Shaping a small binder for the BetR N-terminal domain

A leucine stood at the very start of one target helix, offering both a greasy side chain and a free stretch of backbone to a partner. It belonged to our target, the BetR N-terminal domain-containing transcription regulator from Roseburia porci, and the candidate partner was a 90-residue minibinder. Every structure and binding outcome that follows came from computation, and none was measured.

The target sequence: MKGDEKSMPKLKIPEYEMQNRRTKAVIAEITELEAVDTKALAKILGLSASSVNRKKRHPEQFTLAEIRALVKRFKLTAEQQAKLIGVSEL

The starting binder: EEEEEEEIEEAVRAAAAALSSASSSSALVSALFNALLSFFEQRGIAIERISLRDVQRYLRLFLRGIAEGDGEEGVRRFLEPILRRARRLS

Predicted structure:
């Protein structure tokens, strides 16, 4: 019977993409919980709003200085830091 | 001069101790990330020029080494290139 559906193929997401997704998720969570909009985040990071938006889309482009700023400003836990860095599994 | 090597070695020992006592992968990632930050700041290395992509790559390789049994030697192997560059920059 031709009911064997592959409409939901097994997604093989590259590890670098999964790392980026984890980083994006933490940033979205932090900014939502702290009610921080793009302008406020730009001020915290010392960036323009357009640079913040670009780095939200491509979080691997954040600098270590910007990641440190996020960790210190929002007092991120070790779990949040690991997710922000995007390396949470071996 | 010799104090620089001792400070670096002390940082390696502290990171290795924290990593060997860590109860989760999140704790391991956070401890290594903070050790790397502290090391760069002590050396005046421009962390605004280090991308999250670079940090992610080093941390994943290191964490894989720990999972495969490299332990403290893995920590030293990860930090040794940084130690060598820091000497050059000081």

That leucine was Leu64. In the starting model, the binder's second helix, its third helix and the loop between them wrapped around it and reached over to the target's Ile67 and Ile85, with polar contacts to Glu60, Arg68 and Gln81 around the edge. In each round, a script mutated the best binder so far, which we called the parent sequence. Mutations always refer to the binder.

Round 1. Changing serine 26 to isoleucine and leucine 52 to asparagine was predicted to be strongly unfavorable for binding. In helix 2, Ile26 kept the target's Glu79 and added Ala82. In helix 3, Leu52 had rested against the target's Glu60, Ile67 and Ile85; Asn52 made new hydrogen bonds but lost Ile85, as did the binder's Gln56. A polar amide in a greasy patch was the likelier culprit, though the two mutations were never separated.

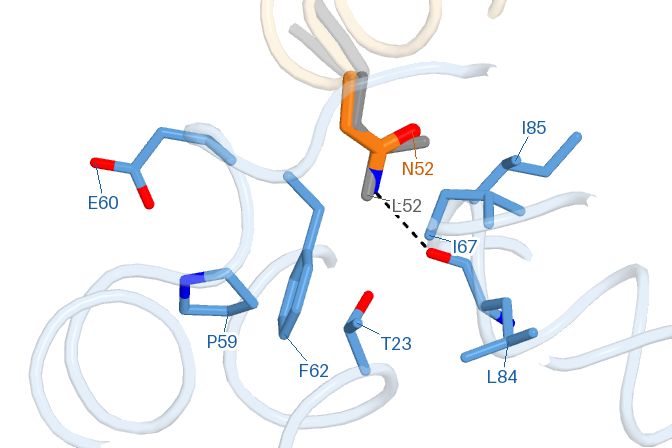
Leucine 52 to asparagine near the target's Glu60, Phe62, Ile67 and Ile85, with the old side chain gray, the new one orange and target residues blue. These views use one predicted model apiece and draw its polar contacts as dashes; the text goes by what most predictions agree on, which may be fewer bonds.

Round 2. The variant with serine 26 to proline and valine 55 to histidine was dropped, with weaker predicted binding. Pro26 still touched the target's Glu79, and His55, in helix 3, still touched Leu64. Elsewhere, the binder's Ile47 lost Arg68 and its Gln56 lost Val87. Proline can strain a helix, and histidine is bulkier and more polar than valine, so either might have contributed.

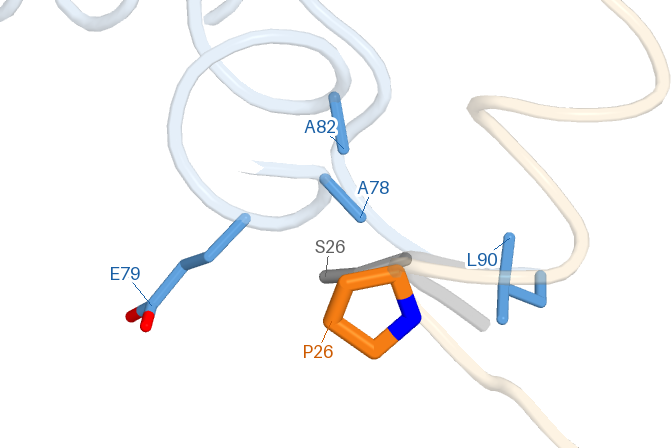
Serine 26 to proline, beside the target's Ala78, Glu79 and Ala82.

Round 3. The binder with alanine 27 to glutamate and phenylalanine 39 to leucine was predicted to outbind the parent sequence, and took its place. Neither helix 2 position had held a steady contact with the target. Afterwards, Glu27 only grazed the target's Ala78, and Leu39 stayed out of the interface. The contacts did not explain the gain, and neither mutation could claim it alone.

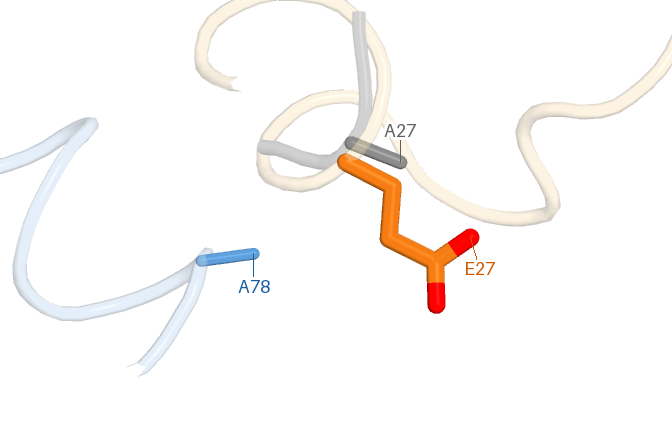
Alanine 27 to glutamate, near the target's Ala78.

Round 4. Changing serine 26 to lysine and glutamate 48 to arginine was unfavorable for computed binding. Lys26 formed a salt bridge with the target's Glu79 and also reached Ala82, while loop position 48 merely brushed Thr63 and Ala65 both before and after. The contacts gave no clear reason for the loss, but an attractive new charge pair was evidently no guarantee of improvement.

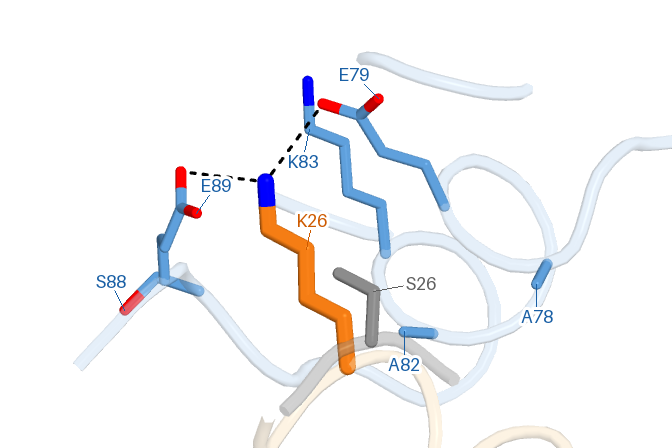
Serine 26 to lysine, with the target's Glu79, Ala82 and their neighbours.

Round 5. The variant with glutamate 41 to serine and isoleucine 50 to leucine was discarded, as it was predicted to bind far worse. Glu41, in helix 2, had formed a salt bridge with the target's Arg68, and serine left no steady contact there. In the loop, Leu50 kept both the backbone hydrogen bond and the packing with Leu64, although the binder's Leu52 lost Ile67. The missing salt bridge was a natural suspect, but a reshaped loop could have shared the blame.

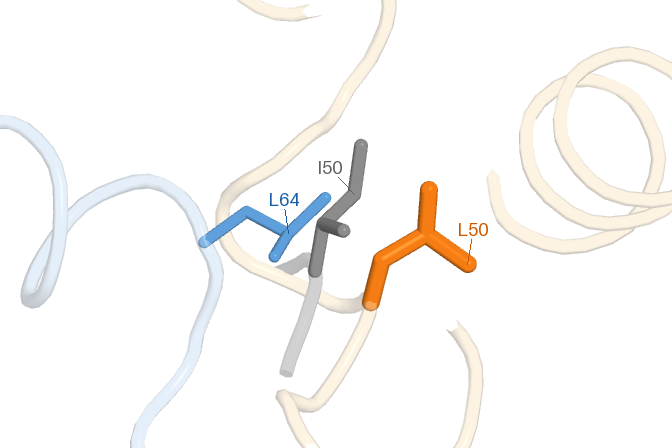
Isoleucine 50 to leucine, beside the target's Leu64.

Round 6. The binder with phenylalanine 40 to isoleucine underperformed the parent sequence in the prediction. From helix 2, the ring had lain against the target's Leu64, which the shorter isoleucine scarcely reached. The binder's Ile47 also lost its backbone hydrogen bond to Leu64, and new contacts with the distant Leu90 did not compensate. Being hydrophobic seemed insufficient here; the side chain probably needed the right reach and shape.

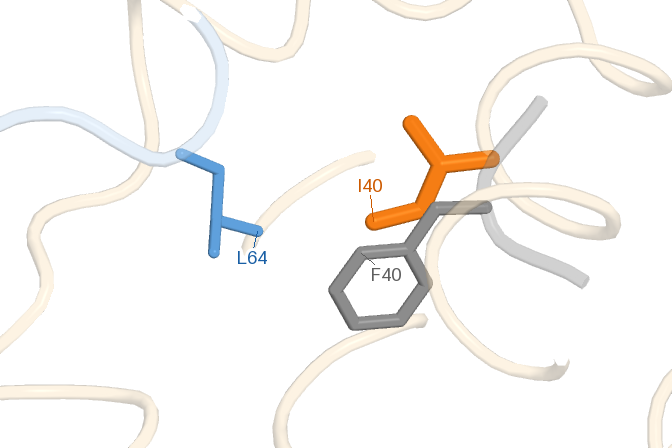
Phenylalanine 40 to isoleucine, beside the target's Leu64.

Round 7. Changing serine 30 to alanine was about neutral for predicted binding, so the parent sequence stayed. This helix 2 serine had nestled against the target's Ala78 and Gln81 and hydrogen-bonded to the latter. Alanine kept the snug fit without the bond. The hydroxyl apparently added little, perhaps because water could satisfy Gln81 just as well.

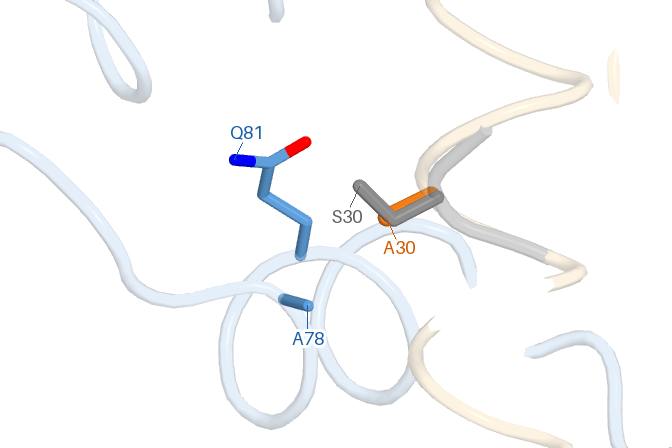
Serine 30 to alanine, with the target's Ala78 and Gln81.

Round 8. The leucine 37 to aspartate variant was set aside, with weaker modelled binding. Leu37, in helix 2, had spanned the target's Leu64 and Arg68. Aspartate gained a salt bridge with Arg68 but gave up Leu64, and the binder's Asn34 lost its hydrogen bond to Gln81. Covering the leucine appeared to be worth more than another charge pair, particularly since a carboxylate is costly to pull out of water.

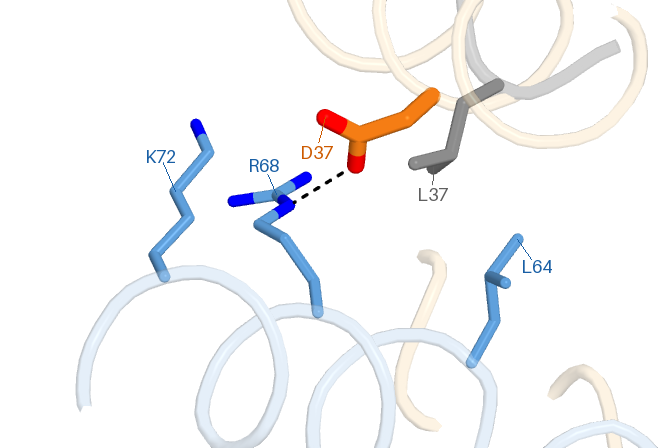
Leucine 37 to aspartate, with the target's Leu64, Arg68 and Lys72.

Round 9. The binder with asparagine 34 to aspartate roughly matched the parent sequence in predicted binding and was not adopted. Asn34, also in helix 2, had hydrogen-bonded to the target's Gln81, whereas aspartate made only glancing contact. As in round 7, a single bond to this glutamine seemed dispensable.

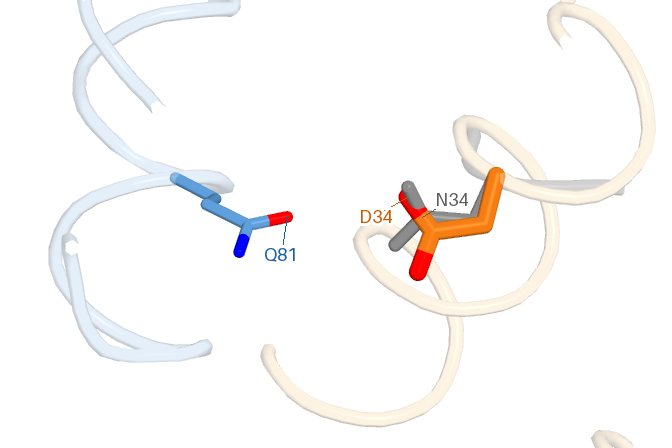
Asparagine 34 to aspartate, near the target's Gln81.

Round 10. Changing leucine 59 to phenylalanine was predicted to be unfavorable for binding. From helix 3, the leucine had touched both Ile85 and Val87 on the target. The ring kept only Val87, and the binder's Gln56 lost its own contact with that valine. A branched aliphatic side chain presumably fitted this corner better than a large, flat one.

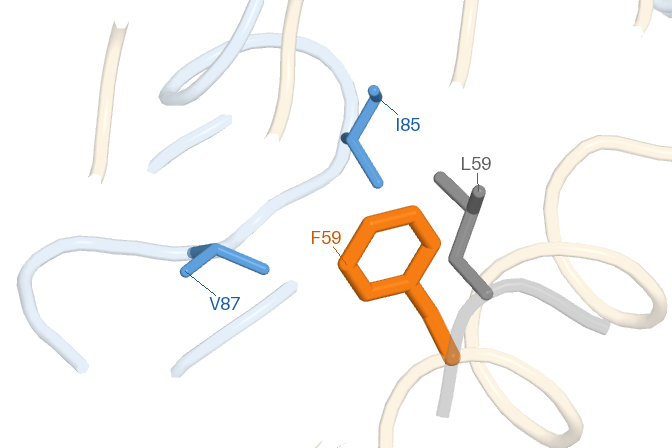
Leucine 59 to phenylalanine, with the target's Ile85 and Val87.

Round 11. The variant with valine 29 to isoleucine and serine 30 to alanine brought no real gain or loss in computed binding, and the parent sequence stood. Ile29, in helix 2, extended its contact from the target's Ala82 to Val87 and Ser88, while Ala30 again gave up the bond to Gln81. Since Ala30 alone had been neutral, the extra reach toward the target's tail seemed to buy little.

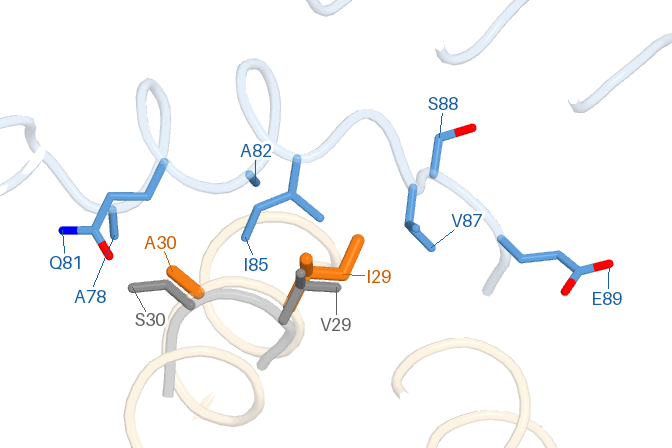
Valine 29 to isoleucine and serine 30 to alanine, with the target's Ala78, Gln81, Ala82, Val87 and Ser88.

Round 12. The binder with phenylalanine 33 to tyrosine was predicted to bind about as well as the parent sequence, and did not replace it. Both rings, projecting from helix 2, lay against the target's Leu64, Ile67 and Ile85. A few peripheral contacts appeared, including a hydrogen bond from the binder's Gln56 to Gln19. The pocket seemed to tolerate a hydroxyl while the ring stayed in place.

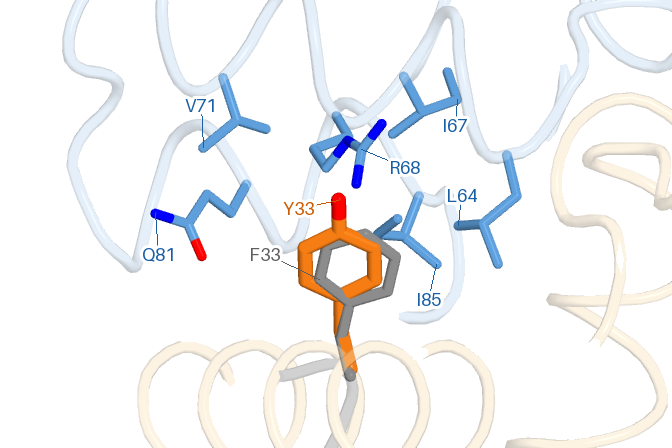
Phenylalanine 33 to tyrosine, among the target's Leu64, Ile67, Gln81 and Ile85.

Round 13. Changing isoleucine 50 to histidine was unfavorable for modelled binding. The loop kept its backbone hydrogen bond to the target's Leu64, but the side chain no longer packed against that leucine. This position apparently did two jobs, and the more polar imidazole preserved only the backbone one.

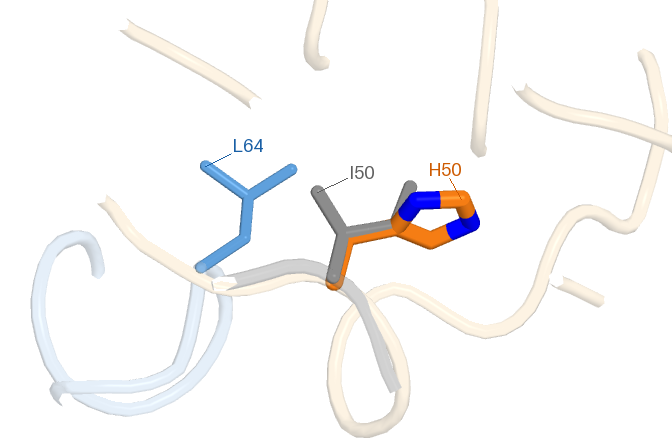
Isoleucine 50 to histidine, beside the target's Leu64.

Round 14. The variant with phenylalanine 33 to isoleucine and phenylalanine 40 to tryptophan was dropped, with far weaker predicted binding. Ile33 kept the target's Ile85 but lost Leu64 and Ile67, and Trp40 lay against Arg68 instead of Leu64. The binder's Leu37 also lost its packing on Leu64, and Ile47 its backbone bond there. The cluster around that leucine seemed to have come apart, though the damage could not be divided between the mutations.

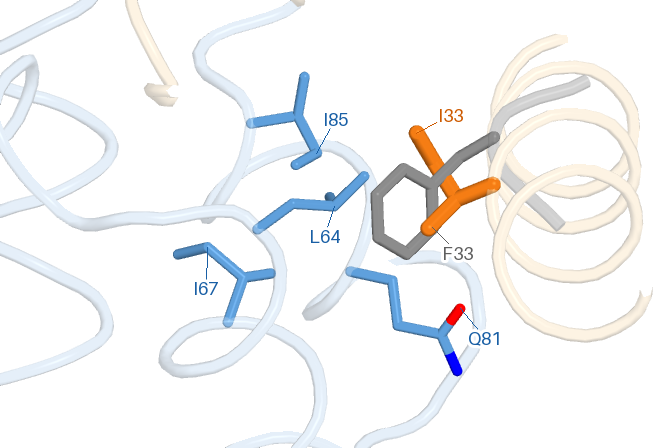
Phenylalanine 33 to isoleucine, with the target's Leu64, Ile67, Gln81 and Ile85.

Round 15. The binder with glutamate 80 to arginine was computed to outbind the parent sequence, and became the new parent. This helix 4 position had no steady target contact with either side chain. Elsewhere, the binder's Gln56 gained a hydrogen bond to Gln19, but that had also appeared in round 12 without benefit. Any effect was probably indirect, and the contacts left it unexplained.

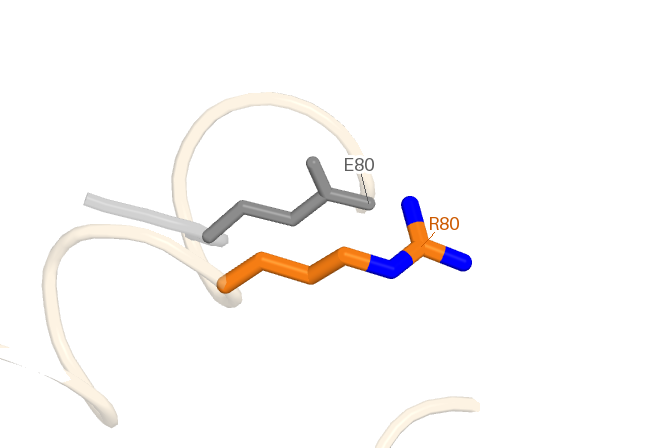
Glutamate 80 to arginine, with no target residue close enough to be drawn.

Round 16. Changing phenylalanine 33 to alanine and serine 51 to asparagine was predicted to be strongly unfavorable for binding. Ala33 lost the target's Leu64 and Ile67 and hardly reached Ile85, and the binder's Ser30 and Asn34 loosened their hold on Gln81. In the loop, Asn51 traded faint contacts with Glu60, Phe62 and Thr63 for packing on Gln61. An emptied pocket was the most plausible cause, consistent with rounds 12 and 14, although Ala33 was never tested alone.

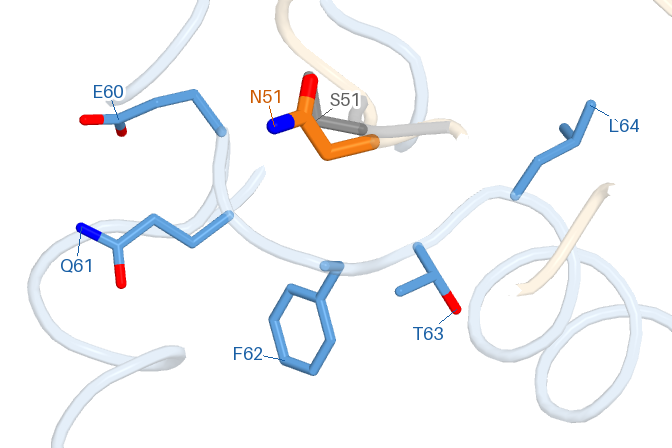
Serine 51 to asparagine, along the target's stretch from Glu60 to Leu64.

The best design was therefore the one from round 15, carrying alanine 27 to glutamate, phenylalanine 39 to leucine and glutamate 80 to arginine. It was predicted to bind far better than the starting binder, with a confidently modelled interface, even though all three mutations lay outside the main contact surface.

The final binder: EEEEEEEIEEAVRAAAAALSSASSSSELVSALFNALLSLFEQRGIAIERISLRDVQRYLRLFLRGIAEGDGEEGVRRFLRPILRRARRLS

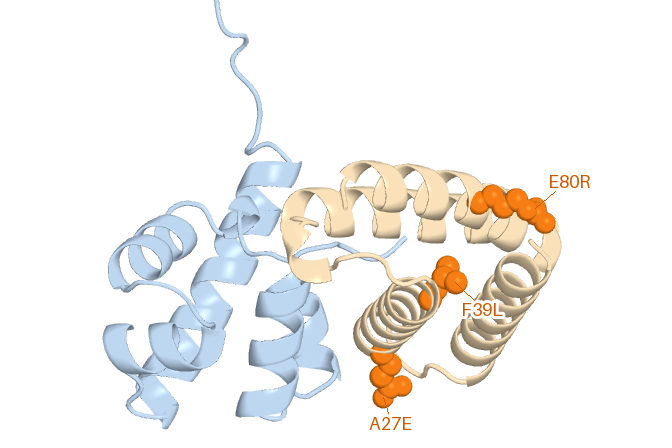
The whole final complex, with the target pale blue, the binder pale orange and the side chains that differ from the start as orange spheres.

So what did this target want? The predictions favored a close hydrophobic wrap around its Leu64, continuing onto Ile67, Ile85 and Val87. On the binder, that meant phenylalanine or tyrosine at 33, leucine at 37, phenylalanine at 40, isoleucine at 50 and leucine at 59. Leu52, Val55 and the Glu41 salt bridge to the target's Arg68 also looked worth keeping, though they were changed only in pairs. The binder's Ile47, Ile50, Leu52 and Arg53 supplied backbone hydrogen bonds to the target's stretch from Glu60 to Ala65.

The rim was more forgiving: binder positions 29, 30 and 34 accepted conservative swaps, while no variant altering Ser26 helped. The predictions argued against putting polar or charged groups into the hydrophobic cluster, shrinking its aromatic rings, adding bulk that displaced existing contacts, and giving up cover on the target's Leu64 for a salt bridge.